Q: A tryptophan sits in a loop of the target, beside a helical surface rich in arginine, lysine and histidine. This site belongs to a bacterial 2,4-dihydroxyhept-2-ene-1,7-dioic acid aldolase, and the design is a 73-residue minibinder.

Target: MTQETFTAAARAETPAAARYLGQLSKHFAHKIRVDYAADATPPEGLAHFPWGTCRMRAEGGALAVEATADTSDGLERIKHVVDDHLRRFAWREKLVLHWD

Starting binder: NLGFSREELEEIVERFLRGELDFMDSMKEMAGIVPSERFARVYDPLMDETALDYEDKKASERFLREFIRRASQ

The two are predicted to dock like this:
Amino acid sequence: MTQETFTAAARAETPAAARYLGQLSKHFAHKIRVDYAADATPPEGLAHFPWGTCRMRAEGGALAVEATADTSDGLERIKHVVDDHLRRFAWREKLVLHWD
Amino acid sequence: NLGFSREELEEIVERFLRGELDFMDSMKEMAGIVPSERFARVYDPLMDETALDYEDKKASERFLREFIRRASQ
């Protein structure tokens, strides 16, 4: 039993999922470690934030993300960062991640 | 007849180079000038083929100039 596993998942339908995955991955990689596999099936990125991790996948027609953190505050920080940057990259469409 | 001039777009590149705009602001400005269907037809393929690191200023300048070239044809 641990409190280290606060998780949330979200999904957004978009024809540009692979583009946003790449933009998010490359942007985050300036500050943190990101394992970006553009040639995976599906393409994916794993971002290692100070507070936890976020796995991102470009599944045909959708961007899927899964965040895991050691604390609930850490989880909310990751969700906020991902939401803000996705909104910036997806400025041409009304794209909303629906976090469970 | 494009409905815009290439000079309008090139002015945005000059502001980007002077540090007055970042890459995303530059593209937003161009989206306000280039009709939306033409903008998307050029922007989407170019973004997909370039895999742009928008914080790389030299790569961003090359992207902006190639966008202008394609949008002006």
């Amino acid at each position: 039993m641990t409190q280290e596993t606060f998780t949330a998942a979200a999904r957004a339908e978009t024809p540009a999922a692979a583009r946003y995955l790449g933009q998010l991955s490359k942007h985050f990689a300036h500050k943190i470690r990101v394992d970006y596999a553009a040639d995976a099936t599906p393409p994916e990125g794993l971002a290692h934030f100070p507070w936890g991790t976020c796995r991102m996948r470009a599944e045909g027609g959708a961007l899927a993300v899964e965040a895991t953190a050691d604390t609930s505050d850490g989880l909310e920080r990751i969700k906020h960062v991902v939401d803000d940057h996705l909104r910036r990259f997806a400025w041409r469409e009304k794209l909303v991640l629906h976090w469970d | 007849n494009l409905g815009f001039s290439r000079e309008e777009l090139e002015e945005i590149v000059e502001r980007f180079l002077r540090g007055e705009l970042d890459f995303m602001d530059s593209m937003k400005e161009m989206a306000g000038i280039v009709p939306s269907e033409r903008f998307a037809r050029v922007y989407d393929p170019l973004m997909d083929e370039t895999a742009l690191d928008y914080e790389d200023k030299k790569a961003s300048e090359r992207f902006l100039r190639e966008f202008i070239r394609r949008a002006s044809q």

How do they meet?

A: The binder's second helix lies against that tryptophan, Trp91, and the target's Phe89. Its third helix faces the target's Arg19 and Arg92, and the following loop reaches the target's His27 and His30. All structures and binding effects here are computed, not measured. Each variant is compared with its parent, the best design up to that point.

Q: What does Glu55Leu do in that binder loop?

A: Predicted binding is weaker. Glu55 hydrogen-bonds to the target's His27 and rests against His30, whereas the variant cannot be placed reliably. Leucine has no polar group to make that bond, which may be the cost.

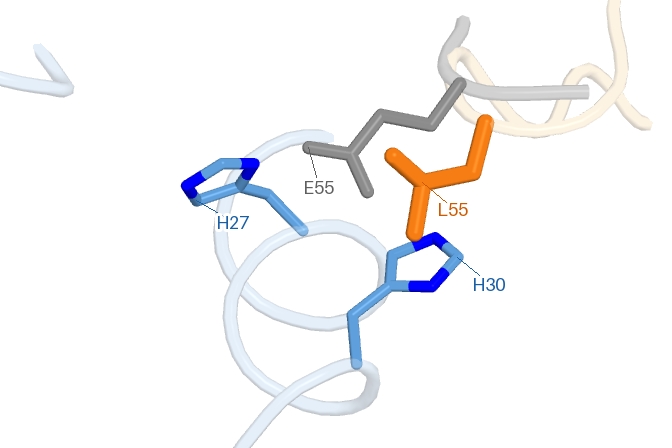
Glu55Leu overlaid on the parent's pose, with the old side chain gray, the new one orange, and target His27 and His30 blue. Here and below, any dashes link polar atoms that lie close in one sampled model; some don't hold up in repeat predictions, and the text doesn't count them.

Q: And Asp44Gln, in the third helix?

A: It weakens predicted binding. Asp44 forms salt bridges with the target's Arg19 and Arg92. No dependable pose emerges with glutamine, but a neutral amide is probably a poor replacement for a negative charge between arginines.

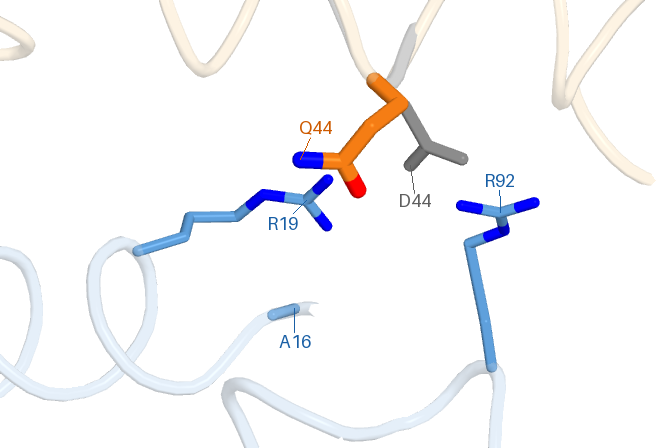
Asp44Gln on the parent's pose, with target Ala16, Arg19 and Arg92.

Q: What about Met24His in the second helix with Met47Gln in the third?

A: The pair is predicted to bind more weakly. In the parent, Met24 touches the target's Phe89, and Met47 lies along the target's Arg19. More polar replacements may spoil this packing, though the new contacts are uncertain and neither substitution can be blamed alone.

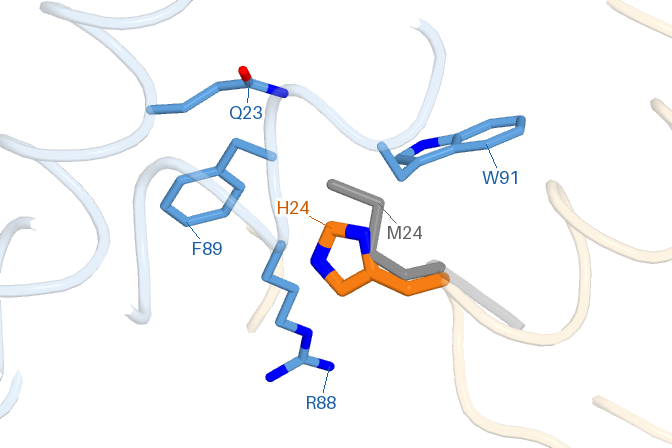
Met24His on the parent's pose, near target Gln23, Arg88, Phe89 and Trp91.

Q: How do the third-helix neighbours Tyr43Phe and Asp44Thr fare together?

A: Predicted binding falls. Tyr43 leans on the target's Arg92, beside the salt bridges of Asp44, and the variant has no clear placement. Losing the charge is a plausible cause, but the tyrosine hydroxyl disappears at the same time.

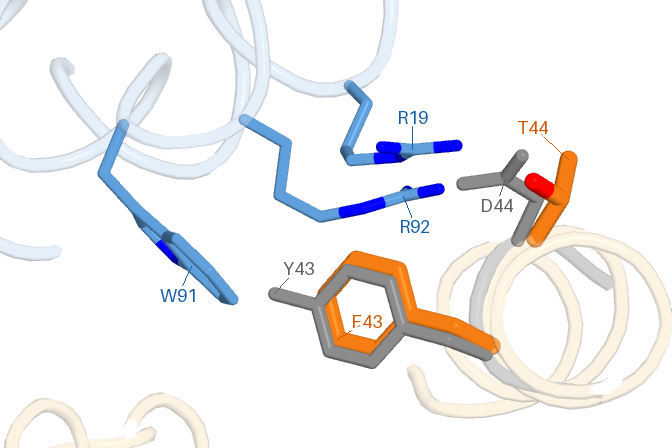
Tyr43Phe and Asp44Thr on the parent's pose, with target Arg19, Trp91 and Arg92.

Q: Suppose Lys28Arg, in the second helix, comes with Tyr43Met?

A: Weaker binding is predicted. The parent sets Lys28 against the target's Trp91 and Tyr43 against its Arg92, while the variant's arrangement is unresolved. Arginine keeps the charge but changes shape, and methionine gives up a flat ring, so either could matter.

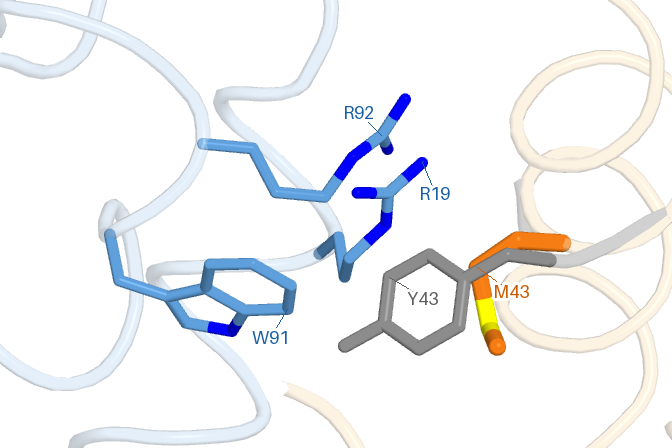
Tyr43Met on the parent's pose, beside target Arg19, Trp91 and Arg92.

Q: What happens with Ala51Ile, in the loop after the third helix?

A: It lowers predicted binding. Ala51 makes a backbone hydrogen bond with the target's Lys26. Isoleucine could in principle do likewise, but the variant finds no convincing pose, suggesting that a bulky, branched side chain crowds this turn.

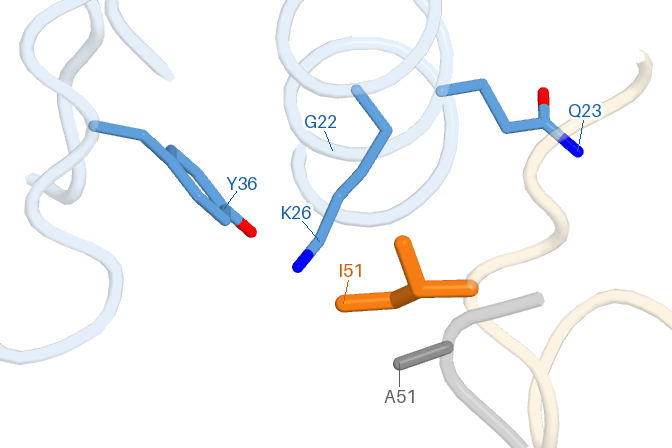
Ala51Ile with target Gly22, Gln23, Lys26 and Tyr36.

Q: And Tyr43Trp by itself?

A: Predicted binding is weaker, so the starting design remains the parent. Tyrosine's contact with the target's Arg92 gives way to an uncertain placement. Being aromatic is apparently not enough here, and the larger ring may fit poorly.

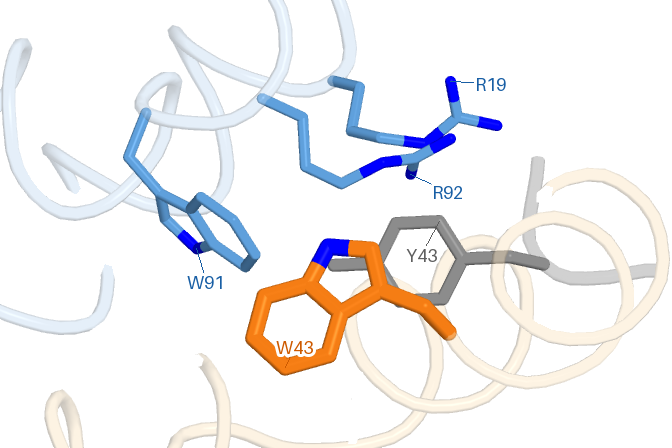
Tyr43Trp with target Arg19, Trp91 and Arg92.

Q: What does Tyr54Phe do in the binder's loop?

A: Predicted binding is stronger, and this variant becomes the parent. Tyr54 hydrogen-bonds to the target's His27 and touches both it and Phe89, while Phe54 settles against the target's Arg88 and Phe89. A purely nonpolar ring may suit this patch better.

Other contacts move too. The binder's Tyr43 gains a hydrogen bond to the target's Trp91, and Met24 trades the target's Phe89 for Arg88 and Trp91. The binder's Asp22 loses its salt bridge to Arg88, and Met47 leaves the target's Arg19.

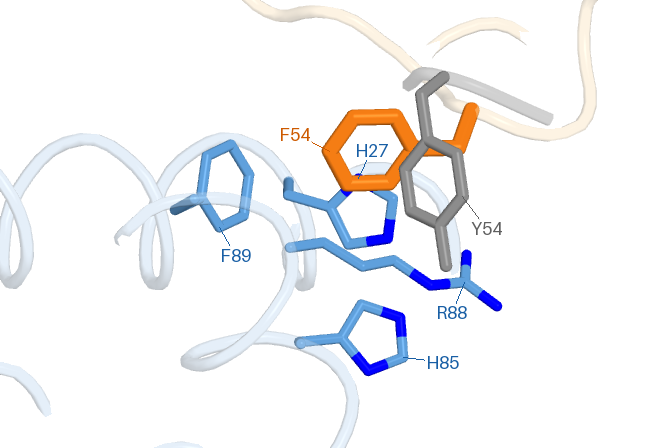
Tyr54Phe, with the old binder laid onto the new pose, among target His27, His85, Arg88 and Phe89.

Q: How about Lys28Phe with Tyr43Leu?

A: Predicted binding is much weaker. Both original residues touch the target's Trp91, and Tyr43 also hydrogen-bonds to it and contacts the target's Arg92. Leucine cannot supply that bond, but with paired substitutions and no trustworthy pose, the cause stays open.

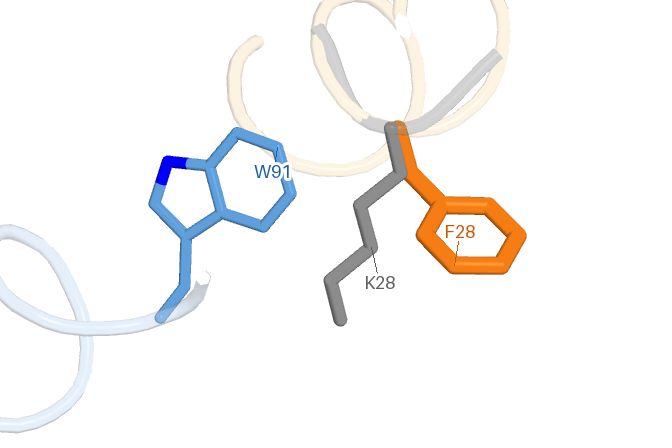
Lys28Phe on the parent's pose, beside target Trp91.

Q: And Ala31Val in the second helix, with Leu52Val in the loop?

A: There is a large drop in predicted binding. Ala31 only grazes the target's Trp91, and Leu52 has a backbone hydrogen bond with the target's His27. The variant's contacts cannot be assigned. Valine branches close to the backbone, which might disturb either the helix or the loop.

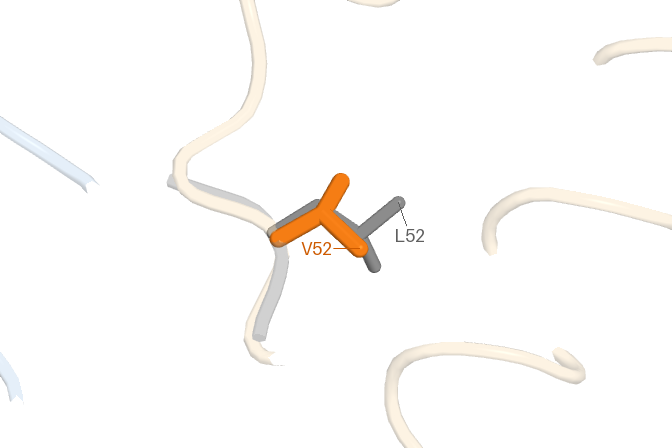
Leu52Val, with no target residue near enough to draw.

Q: What comes of Thr50Met and Ala51Gly, where the third helix meets the loop?

A: They strengthen predicted binding, and both carry forward. Position 50 has no lasting target contact before or after. Gly51 keeps the backbone hydrogen bond that alanine now makes with the target's His30, but loses contact with Lys26. The binder's Met47 and Phe54 gain contacts with the target's Gln23 and His85, respectively, while the binder's Asp48 loses a hydrogen bond to Gln23. Glycine may let the loop settle, though its effect is not separated from methionine's.

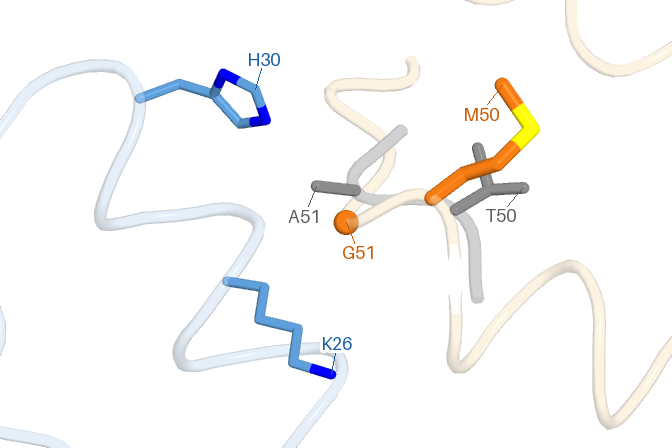
Thr50Met and Ala51Gly with target Lys26 and His30.

Q: What about Asp48Pro in the third helix, together with Phe54Val?

A: Binding is predicted to be far weaker. Asp48 has a salt bridge with the target's Arg19 and a backbone hydrogen bond with Lys26, while Phe54 nestles among the target's His27, His85, Arg88 and Phe89. The variant has no settled pose. Proline removes the charge and can distort a helix, and valine fills less space, so both are suspects.

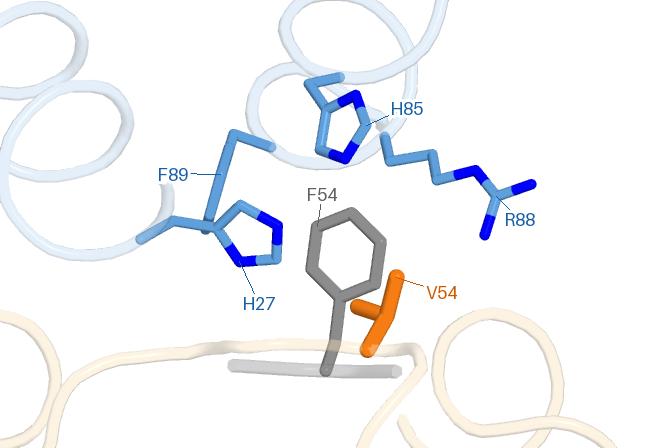
Phe54Val on the parent's pose, among target His27, His85, Arg88 and Phe89.

Q: What does Met24Trp do?

A: Predicted binding is essentially unchanged, and the parent stays. Methionine touches the target's Arg88, while tryptophan also reaches Phe89 and Trp91. The pose shifts, however. Among other changes, the binder's Asp53 gains a hydrogen bond to the target's His30, and Met47 leaves the target's Gln23 and Phe89 for Arg19. Gains and losses may cancel.

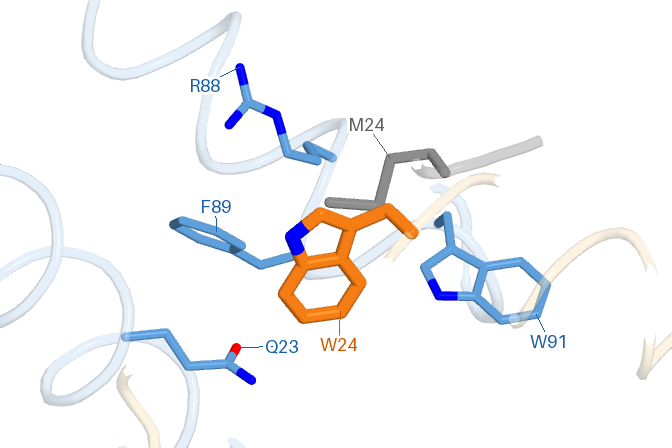
Met24Trp with target Gln23, Arg88, Phe89 and Trp91.

Q: How does Lys28Val fare with Glu55Ser?

A: Together they sharply weaken predicted binding. In the parent, Lys28 lies against the target's Trp91, while Glu55 now has a salt bridge with the target's Lys31 and a hydrogen bond to its His85. Where the variant sits is unclear. Both replacements are shorter and may fail to reach these partners, and serine also lacks the charge, but their effects cannot be told apart.

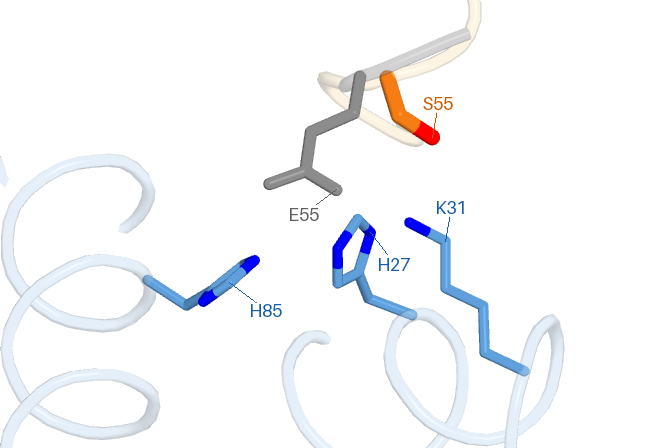
Glu55Ser with target His27, Lys31 and His85.

Q: And Met24Trp combined with Ala31Ser?

A: Predicted binding is much stronger, making this the new parent. Trp24 again spans the target's Arg88, Phe89 and Trp91, and Ser31 touches Trp91 as alanine does. Since tryptophan alone makes no clear difference, serine matters in this combination, although its contacts do not explain why. Whether it would help without Trp24 is unknown.

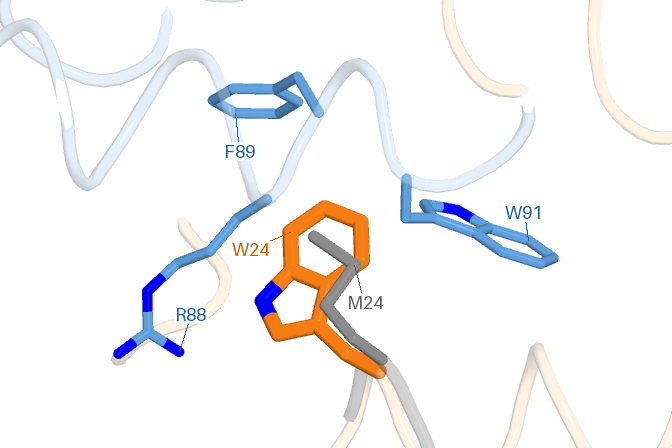
Met24Trp with target Arg88, Phe89 and Trp91.

Q: What happens with Phe54Tyr, which restores the loop's original residue?

A: Predicted binding is weaker, so phenylalanine stays. Either ring touches the target's His27, His85, Arg88 and Phe89, and tyrosine adds a hydrogen bond to His85, so the contacts alone do not account for the loss. Perhaps that bond fails to repay the cost of taking the hydroxyl out of water, which would also fit the earlier gain from Tyr54Phe.

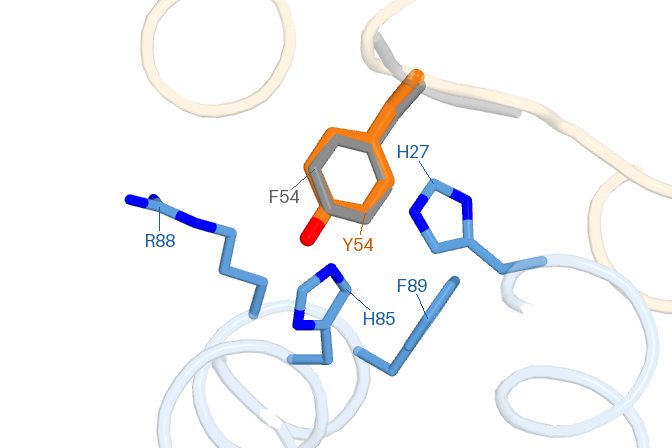
Phe54Tyr among target His27, His85, Arg88 and Phe89.

Q: What does Asp44Asn do in the third helix?

A: This variant is predicted to bind more weakly than its parent. Asn44 still rests against the target's Arg19 and hydrogen-bonds to Arg92, but the aspartate's salt bridges to those arginines are gone. Asparagine has nearly the same size and shape, so charge is the likely difference, in line with the glutamine and threonine variants.

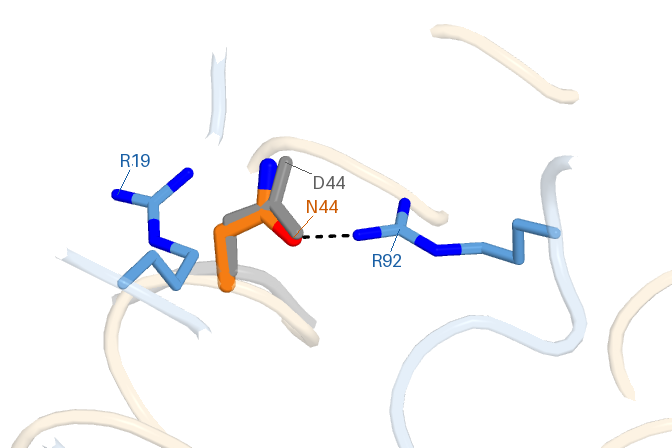
Asp44Asn with target Arg19 and Arg92.

Q: Which design is best overall?

A: It is the one carrying Met24Trp, Ala31Ser, Thr50Met, Ala51Gly and Tyr54Phe. Its predicted binding is much stronger than that of the starting design, and its interface is modelled with confidence.

Final binder: NLGFSREELEEIVERFLRGELDFWDSMKEMSGIVPSERFARVYDPLMDEMGLDFEDKKASERFLREFIRRASQ

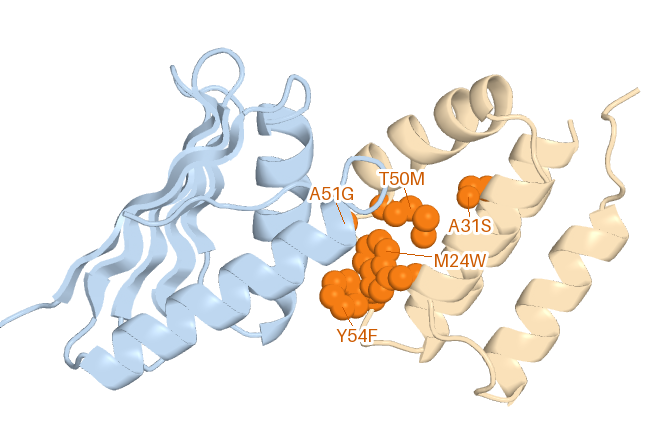
The whole final complex, with the target pale blue, the binder pale orange, and the side chains that differ from the start as orange spheres.

Q: So what does this target want from a binder?

A: The predictions favor negative charges facing its basic residues. The clearest case is the binder's Asp44, between the target's Arg19 and Arg92. The binder's Asp48 and Glu55 also form salt bridges, with the target's Arg19 and Lys31, respectively.

They also favor particular rings. Phenylalanine at binder position 54 fits among the target's His27, His85, Arg88 and Phe89, and tyrosine at 43 lies against the target's Trp91 and Arg92, hydrogen-bonding to the former. Tryptophan at 24 covers the target's Arg88, Phe89 and Trp91, though its predicted benefit appears only alongside serine at 31. In the binder's loop, glycine at 51, paired with methionine at 50, is preferred where the backbone bonds to the target's His30.

The changes to avoid, by these predictions, are neutralizing binder position 44, putting leucine at 55, adding branched bulk at 51, enlarging the ring at 43 and adding a hydroxyl at 54.